Reading a nanobody interface with acyl carrier protein

The target is a bacterial acyl carrier protein: MNNRMKYNKVFTTLFNINDSQLNEDFTFNNVENWDSIVHLSLITELEYTFNIMFETEDILSFGSYENGMRILEKYEISFNDV

The starting binder is a nanobody (VHH): QVQLVESGGGLVQAGGSLRLSCAASRSDIIVFTMGWYRQAPGKQRELVADIRITGGTKYADSVKGRFTIARDNAKNTAYLQMNSLKPEDTAVYYCNALILGDQLELLWGQGTQVTVSS

Co-folded model of the target and the binder:
């Protein structure tokens, strides 16, 4: 399973949605059930999935589906061509 | 309002030990992360150690094997045991904590001076 599929599965499972809802508009401000508890669950599942530990600043600035991939590249998780 | 109360800093000779403590002023809140950062004069603040509520830890390479972070979740308190201290460990040490509330909130302590003399 490639990194994009792993990343998407965390979101679809946690938010109980399908892949078609995952786009640049899937943000903390737009998604009603994205509260603090869900946010920490998301962070925890991503840390488990990718075997990383986010810096606190990255937890706070995660913000969206799209930006989360940008943050994960900081941890050597590539979403392009792999 | 929640505050972080830091203690345990001071002056110590090289090779010595210190134990820092950082306690959140309330125990009825969820503290997702607690960590220590340090800043020496003229340098940027850097991570020293971080610990998750679940017990996962992360250390700067420069302190691995010498420093140990632990937490008591019942007291919302973190401890940094600093062994085999070196003059280059001299810095102001800041505790921080990520608090779960209506929104996530990052708190910083006031800082405590650690001075390691040769």
């Amino acid at each position: 399973m490639n990194n994009r599929m792993k990343y998407n599965k965390v979101f679809t499972t946690l938010f109980n949605i399908n892949d078609s809802q995952l786009n640049e508009d899937f943000t903390f401000n737009n998604v009603e059930n994205w509260d603090s508890i869900v946010h920490l669950s998301l962070i925890t599942e991503l840390e488990y999935t990718f075997n990383i530990m986010f810096e606190t600043e990255d937890i706070l600035s995660f913000g969206s589906y799209e930006n989360g991939m940008r943050i994960l590249e900081k941890y050597e998780i590539s979403f392009n061509d792999v | 309002q929640v505050q972080l109360v830091e203690s345990g800093g001071g002056l110590v000779q090289a090779g010595g030990s210190l134990r820092l403590s950082c306690a959140a002023s309330r125990s009825d809140i969820i503290v997702f992360t607690m960590g220590w950062y340090r800043q020496a004069p003229g340098k940027q603040r850097e991570l020293v150690a971080d610990i998750r509520i679940t017990g996962g830890t992360k250390y700067a390479d420069s302190v691995k094997g010498r420093f140990t972070i632990a937490r008591d979740n019942a007291k919302n308190t973190a401890y940094l045991q600093m062994n085999s201290l070196k003059p280059e460990d001299t810095a102001v040490y800041y505790c921080n904590a990520l608090i779960l509330g209506d929104q996530l909130e990052l708190l910083w302590g006031q800082g405590t001076q650690v001075t390691v003399s040769s």

Residues are numbered sequentially along each chain, without an antibody numbering scheme. The site is a largely hydrophobic helical face of the target, including Leu40, Ile43, Ile59 and Leu60, together with the loop around Met53. The binder's CDR1 and CDR3 cover the helices, while CDR2 meets the loop and the target's Glu47.

Every structure and every change in binding described here comes from a computer model that judges predicted interfaces, and none is measured. Each step mutates the parent sequence, meaning the best design so far, and is compared with it.

1. Problem: What does Thr57 to Ala do in the binder's CDR2? Solution: The variant scores below the parent sequence and is dropped. Threonine and alanine both only graze the target's Met53, so the contacts do not explain the decline.

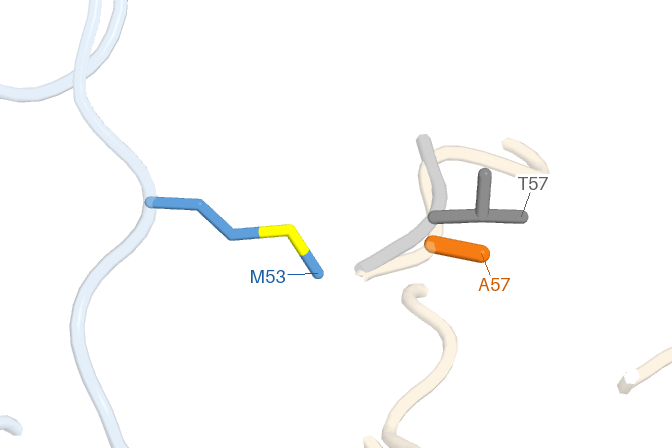
Thr57 to Ala beside the target's Met53, with the old side chain in gray, the new one in orange and target residues in blue. In every panel, a dashed line is a polar contact in that particular model; the description keeps to bonds found in a majority of the models.

2. Problem: How does Arg52 to Ala, also in CDR2, fare? Solution: It underperforms badly in silico. The arginine forms a salt bridge with the target's Glu47, lies against its Met53 and hydrogen bonds to the backbone of its Phe54. With alanine, the model finds no reliable binding arrangement, which suggests that this long, charged side chain anchors the complex.

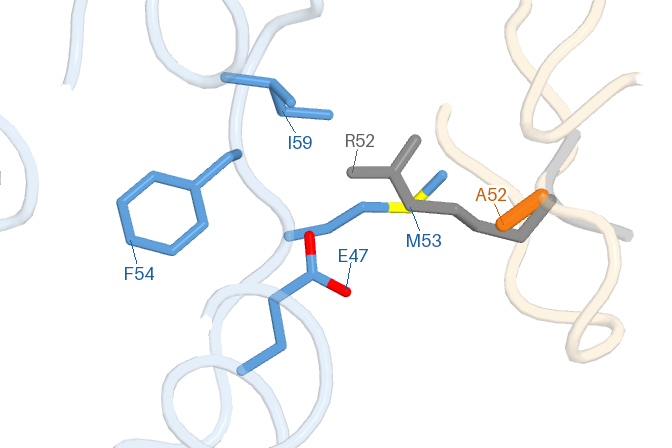
Arg52 to Ala, laid onto the earlier design's pose, with the target's Glu47, Met53, Phe54 and Ile59.

3. Problem: What follows from Leu104 to Val in CDR3? Solution: The design scores below the parent sequence. Leucine touches the target's Ser36, His39, Leu40 and Leu60, whereas valine keeps only His39 and Leu60. The binder's Gly101 gains a backbone hydrogen bond to the target's Ser36, but the shorter side chain probably covers this surface too thinly.

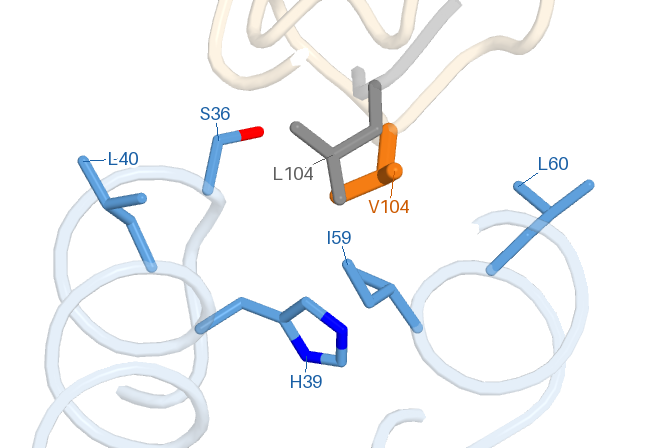
Leu104 to Val among the target's Ser36, His39, Leu40 and Leu60.

4. Problem: How does the design respond to Gly56 to Arg in CDR2? Solution: It outperforms the parent sequence by a wide margin in silico and replaces it. Glycine hardly reaches the target's Met53. Arginine rests against it and hydrogen bonds to the target's Asn51 and Ile52 backbone. Engaging this loop apparently outweighs the loss of the binder's Asp102 backbone bond to the target's Ser36.

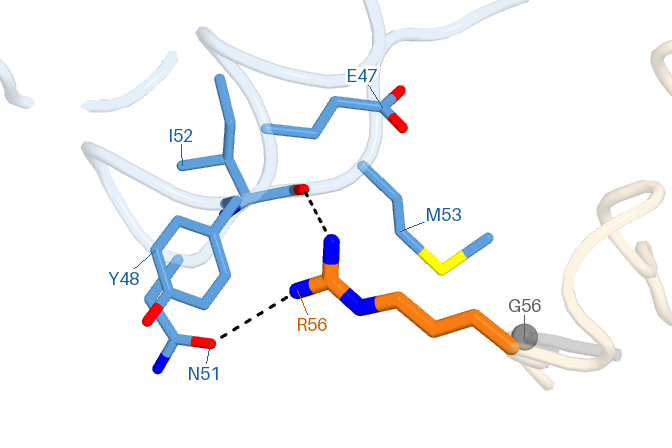
Gly56 to Arg near the target's Asn51, Ile52 and Met53.

5. Problem: What happens with Thr33 to Arg in CDR1 plus Lys58 to Gln in CDR2? Solution: The pair scores far below the parent sequence. Thr33 skims the target's Thr56 and Ile59, while Arg33 hydrogen bonds to that Thr56. Gln58 stays against the target's Met53 but lacks lysine's bond to its backbone. This step cannot apportion the blame.

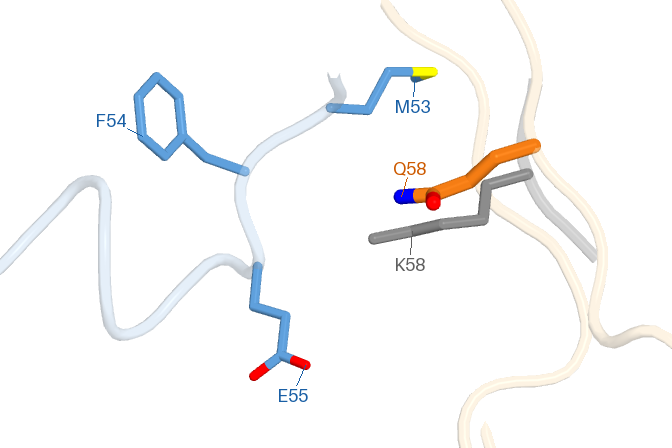
Lys58 to Gln with the target's Met53, Phe54 and Glu55.

6. Problem: What about Thr57 to Ala together with Lys58 to Gln? Solution: This combination scores above the parent sequence, and both mutations carry forward. Ala57 still only grazes the target's Met53. Gln58 keeps the Met53 packing and trades lysine's bond to that residue's backbone for one to the target's Phe54 backbone, a good use of an amide. The binder's framework Leu47 now meets the target's Glu55, and the binder's Asp102 and Leu104 backbones bond to the target's Ser36, although its Phe32 leaves the target's Ile43. Neither mutation is tested alone on this parent, so the credit is joint.

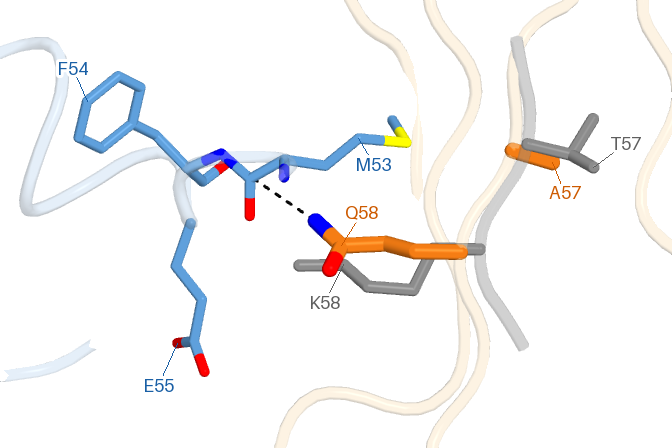
Lys58 to Gln and Thr57 to Ala beside the target's Met53, Phe54 and Glu55.

7. Problem: How does Arg52 to Ala fare in this new background? Solution: It scores far below the parent sequence. Alanine still touches the target's Met53, but the links to its Glu47 and Phe54 vanish, and the binder's Gln58 loses its own Phe54 bond. New contacts nearby, including the binder's Asp50 against that Met53, apparently cannot replace the anchor.

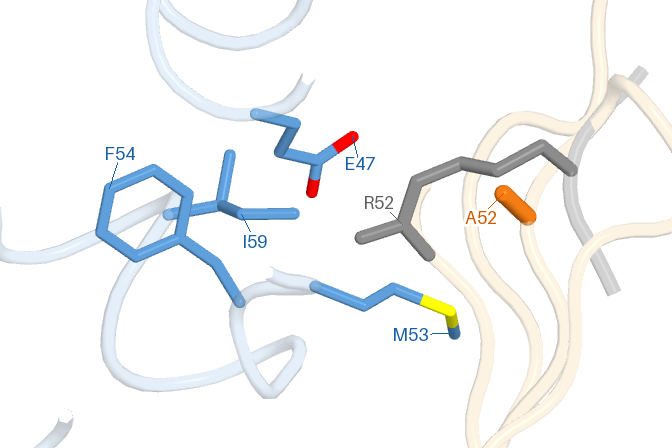
Arg52 to Ala with the target's Glu47, Met53, Phe54 and Ile59.

8. Problem: What does Thr33 to Arg do alone? Solution: In silico, it underperforms heavily. Arginine turns a faint touch on the target's Thr56 into packing and a hydrogen bond. However, the binder's Leu47, Gln58 and Leu100 lose contacts with the target's Glu55, Phe54 and Ser36, respectively. The bulky, charged side chain may unsettle the surrounding interface.

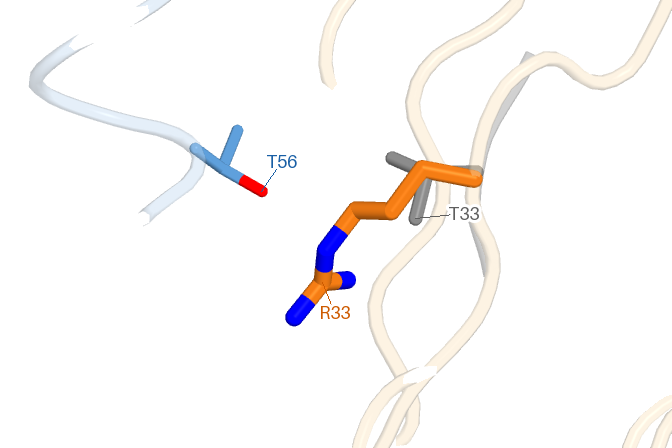
Thr33 to Arg next to the target's Thr56.

9. Problem: What if Ile30 to Ser accompanies Thr33 to Arg in CDR1? Solution: The result scores far below the parent sequence. Neither residue at binder position 30 holds a lasting target contact. Arg33 again bonds to the target's Thr56 while the binder's Leu47 and Gln58 lose the same contacts, so serine offers no evident rescue.

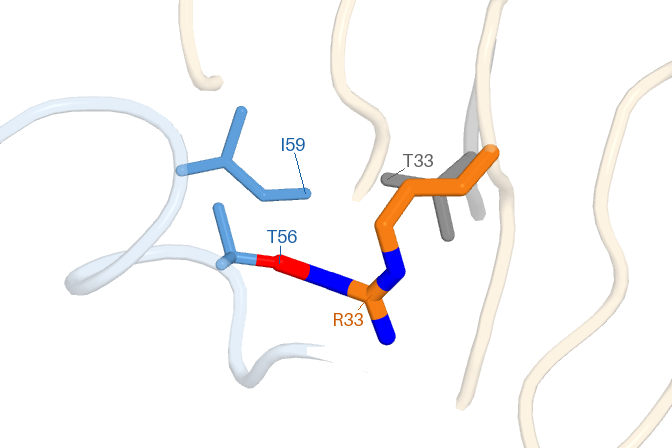
Thr33 to Arg with the target's Thr56 and Ile59.

10. Problem: How does Leu100 to His affect CDR3? Solution: The mutant underperforms the parent sequence in silico. Histidine keeps leucine's packing on the target's Ser36, Ile37 and Leu40 and adds a hydrogen bond to Ser36. Yet the binder's Asp102 and Leu104 backbones release that serine, and its Gln58 releases the target's Phe54. A flat, polar ring may suit this mostly greasy patch less well.

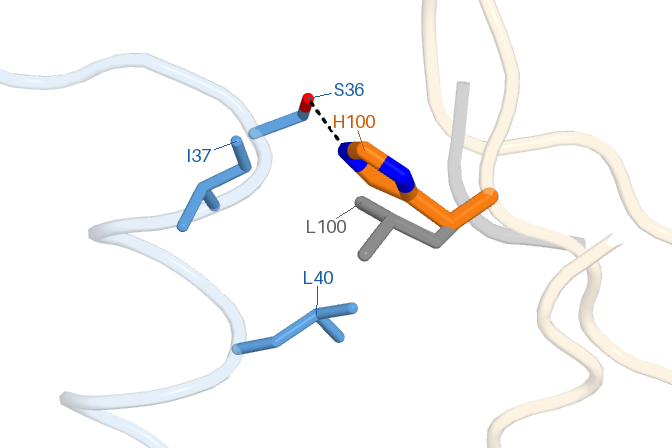
Leu100 to His against the target's Ser36, Ile37 and Leu40.

11. Problem: What comes of Ala57 to Ser in CDR2 with Leu98 to Trp in CDR3? Solution: Together they score far below the parent sequence. Ala57 has only a slight touch on the target's Met53, while Leu98 nestles against its Thr56, Ile59 and Leu60. The variant yields no trustworthy model of the complex. Crowding by tryptophan is plausible, though neither mutation is isolated.

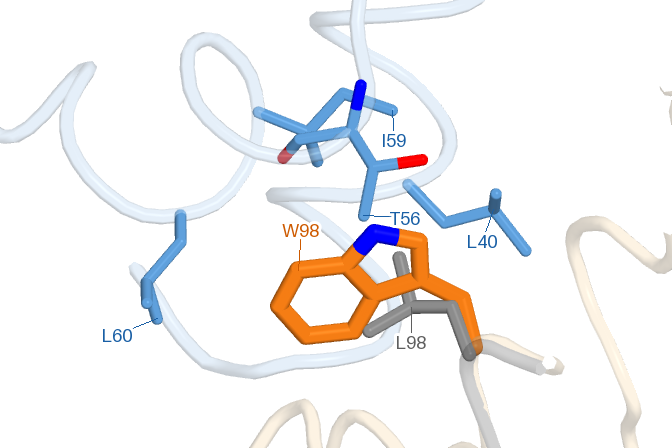
Leu98 to Trp with the target's Leu40, Thr56, Ile59 and Leu60.

12. Problem: What is the effect of Gln58 to Phe in CDR2? Solution: It underperforms by a large margin in silico. Phenylalanine still lies on the target's Met53, but its ring cannot hydrogen bond to the target's Phe54 backbone. The binder's Leu47 and Leu100 also shed contacts. This position seems to need a polar tip as well as packing.

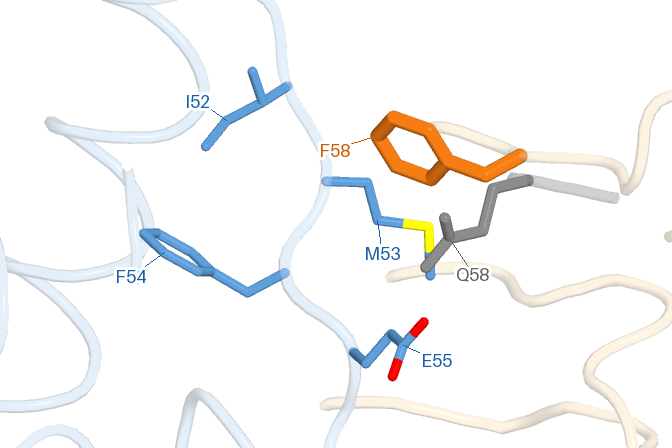
Gln58 to Phe beside the target's Met53, Phe54 and Glu55.

13. Problem: How does Arg56 to Tyr compare in CDR2? Solution: Tyrosine scores below the parent sequence. Arginine bonds to the target's Ile52 backbone and lies along its Met53, whereas tyrosine merely brushes Met53. Arginine's flexible reach and hydrogen bond donors probably matter more than size alone.

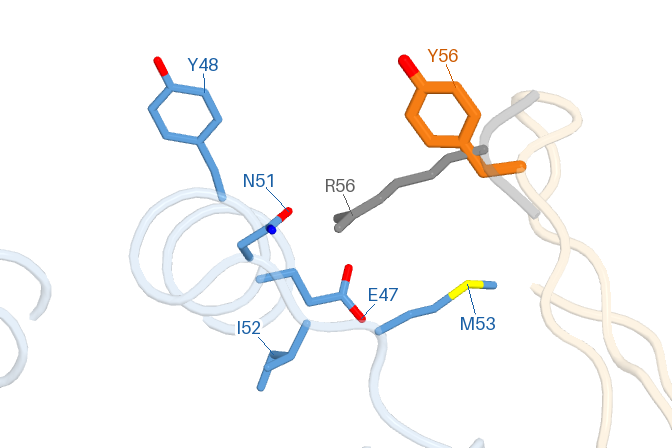
Arg56 to Tyr near the target's Asn51, Ile52 and Met53.

14. Problem: What does Phe32 to Arg do in CDR1? Solution: The design scores far below the parent sequence. Phenylalanine covers the target's Leu40 and Ile59. Arginine retains Leu40 and hydrogen bonds to the target's Thr44, but gives up Ile59, and CDR3 loses its backbone bonds to the target's Ser36. A charge is probably a poor substitute for a ring on this hydrophobic surface.

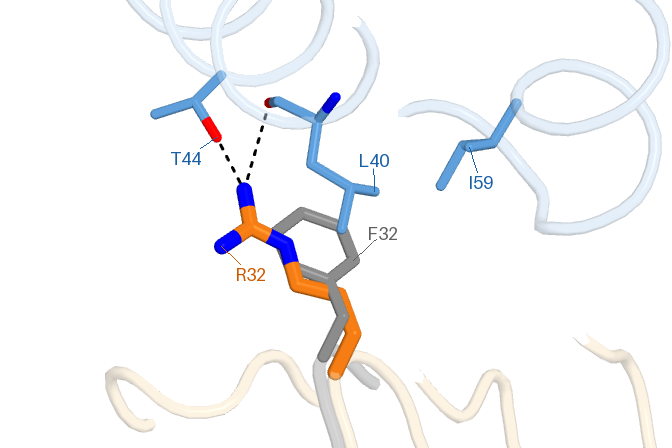
Phe32 to Arg with the target's Leu40, Thr44 and Ile59.

15. Problem: How do Arg56 to Lys in CDR2 and Leu100 to Phe in CDR3 fare together? Solution: They underperform in silico. Lysine keeps the target's Met53 but drops the bond to its Ile52 backbone. Phe100 touches the same target residues as leucine, while the binder's Leu98 leaves the target's Leu60 and its Leu104 leaves the target's Ser36. Either mutation could be responsible.

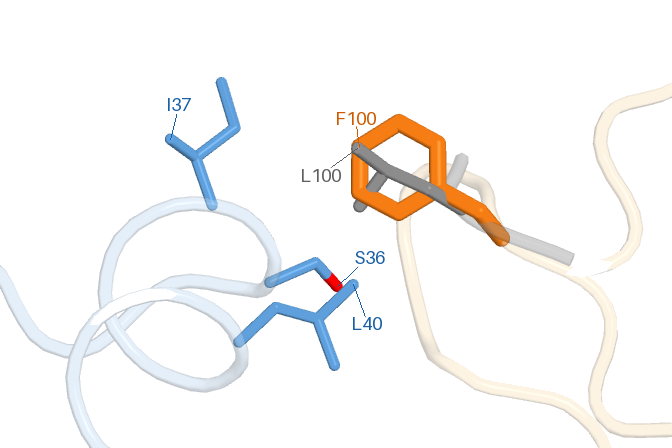
Leu100 to Phe against the target's Ser36, Ile37 and Leu40.

16. Problem: What happens with Leu100 to Pro in CDR3? Solution: It scores about level with the parent sequence, which keeps its leucine. Proline preserves packing on the target's Ser36, Ile37 and Leu40, and the binder's Gly101 takes over from Asp102 in bonding to that serine. Considering histidine and phenylalanine too, this patch may prefer aliphatic side chains to aromatic ones.

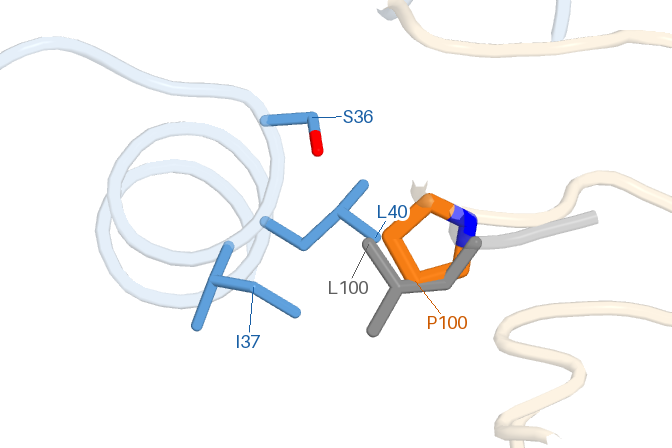
Leu100 to Pro beside the target's Ser36, Ile37 and Leu40.

17. Problem: What results from Thr33 to Arg in CDR1 with Arg56 to Ser in CDR2? Solution: The variant scores below the parent sequence. Arg33 reaches well beyond threonine, forming a salt bridge with the target's Glu47, packing against its Met53 and Thr56, and bonding to its Phe54 backbone. The binder's Arg52 and Gln58 lose their bonds to that backbone, and Ser56 gives up the target's Ile52 and scarcely meets its Met53. The decline is milder than with Arg33 alone, perhaps because removing Arg56 eases crowding among positive charges.

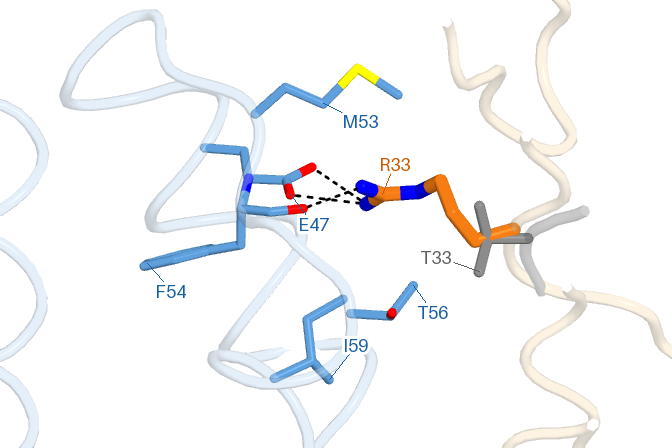
Thr33 to Arg with the target's Glu47, Met53, Phe54 and Thr56.

18. Problem: How does Thr54 to Asp fare in CDR2? Solution: It outperforms the parent sequence in silico and is carried forward. Threonine has no lasting target contact, while aspartate hydrogen bonds to the target's Tyr48. The binder's Arg56 exchanges its bond to the target's Ile52 for a salt bridge with the target's Glu47 and packing on Tyr48. A carboxylate suits a tyrosine hydroxyl and may also help orient the nearby arginine.

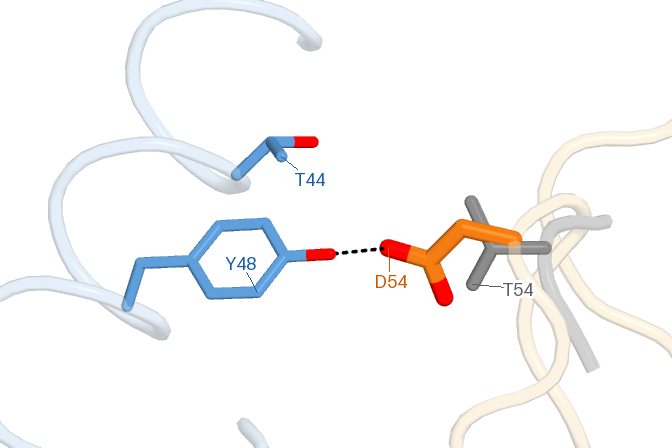
Thr54 to Asp near the target's Thr44 and Tyr48.

19. Problem: What does Ile99 to Leu do in CDR3? Solution: It roughly ties with the parent sequence and is not adopted. Neither side chain steadily touches the target. A backbone bond to the target's Ser36 simply passes from the binder's Leu104 to its Gly101.

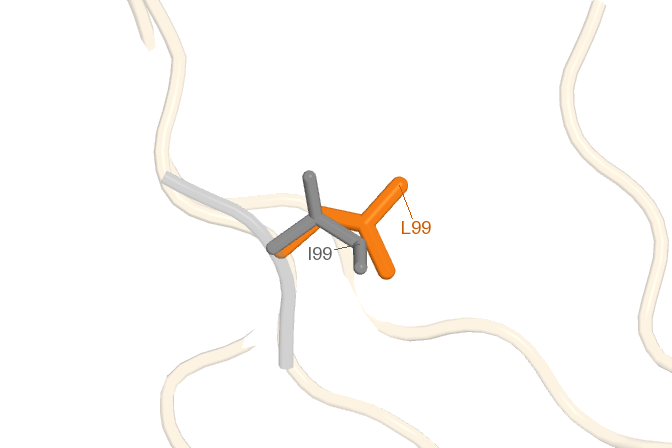
Ile99 to Leu, with no target residue close enough to be drawn.

The best design carries Thr54 to Asp, Gly56 to Arg, Thr57 to Ala and Lys58 to Gln, all in CDR2. It scores far above the starting nanobody, and its interface is predicted with confidence.

Its sequence is: QVQLVESGGGLVQAGGSLRLSCAASRSDIIVFTMGWYRQAPGKQRELVADIRIDGRAQYADSVKGRFTIARDNAKNTAYLQMNSLKPEDTAVYYCNALILGDQLELLWGQGTQVTVSS

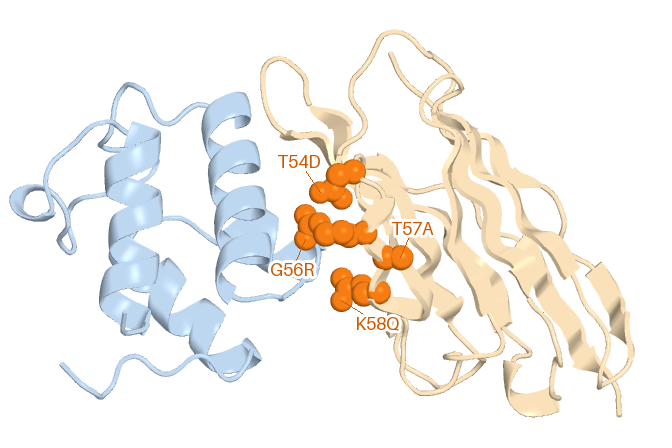
The final complex, with the target in pale blue, the binder in pale orange and the side chains that differ from the start as orange spheres.

For this target, the predictions favor a hydrophobic cover for the helices beside a polar grip on the loop. The cover comes from the binder's Phe32, Leu98, Leu100, Leu104 and Leu106, spread over the target's Ile37, Leu40, Ile43, Ile59 and Leu60. Binder position 100 also accepts proline, while position 104 prefers leucine's reach to valine's.

The grip rests on the binder's Arg52 and Arg56, which both pair with the target's Glu47 and lie against its Met53. The predictions also favor aspartate at binder position 54, facing the target's Tyr48, and a polar side chain such as glutamine at binder position 58 to meet the loop's backbone.

On the binder, they argue against trimming Arg52, putting arginine at 32 or 33, and placing aromatic rings at 56, 58 or 100, with tryptophan at 98 also suspect. A new hydrogen bond is not enough to raise predicted affinity when it comes at the expense of the surrounding contacts.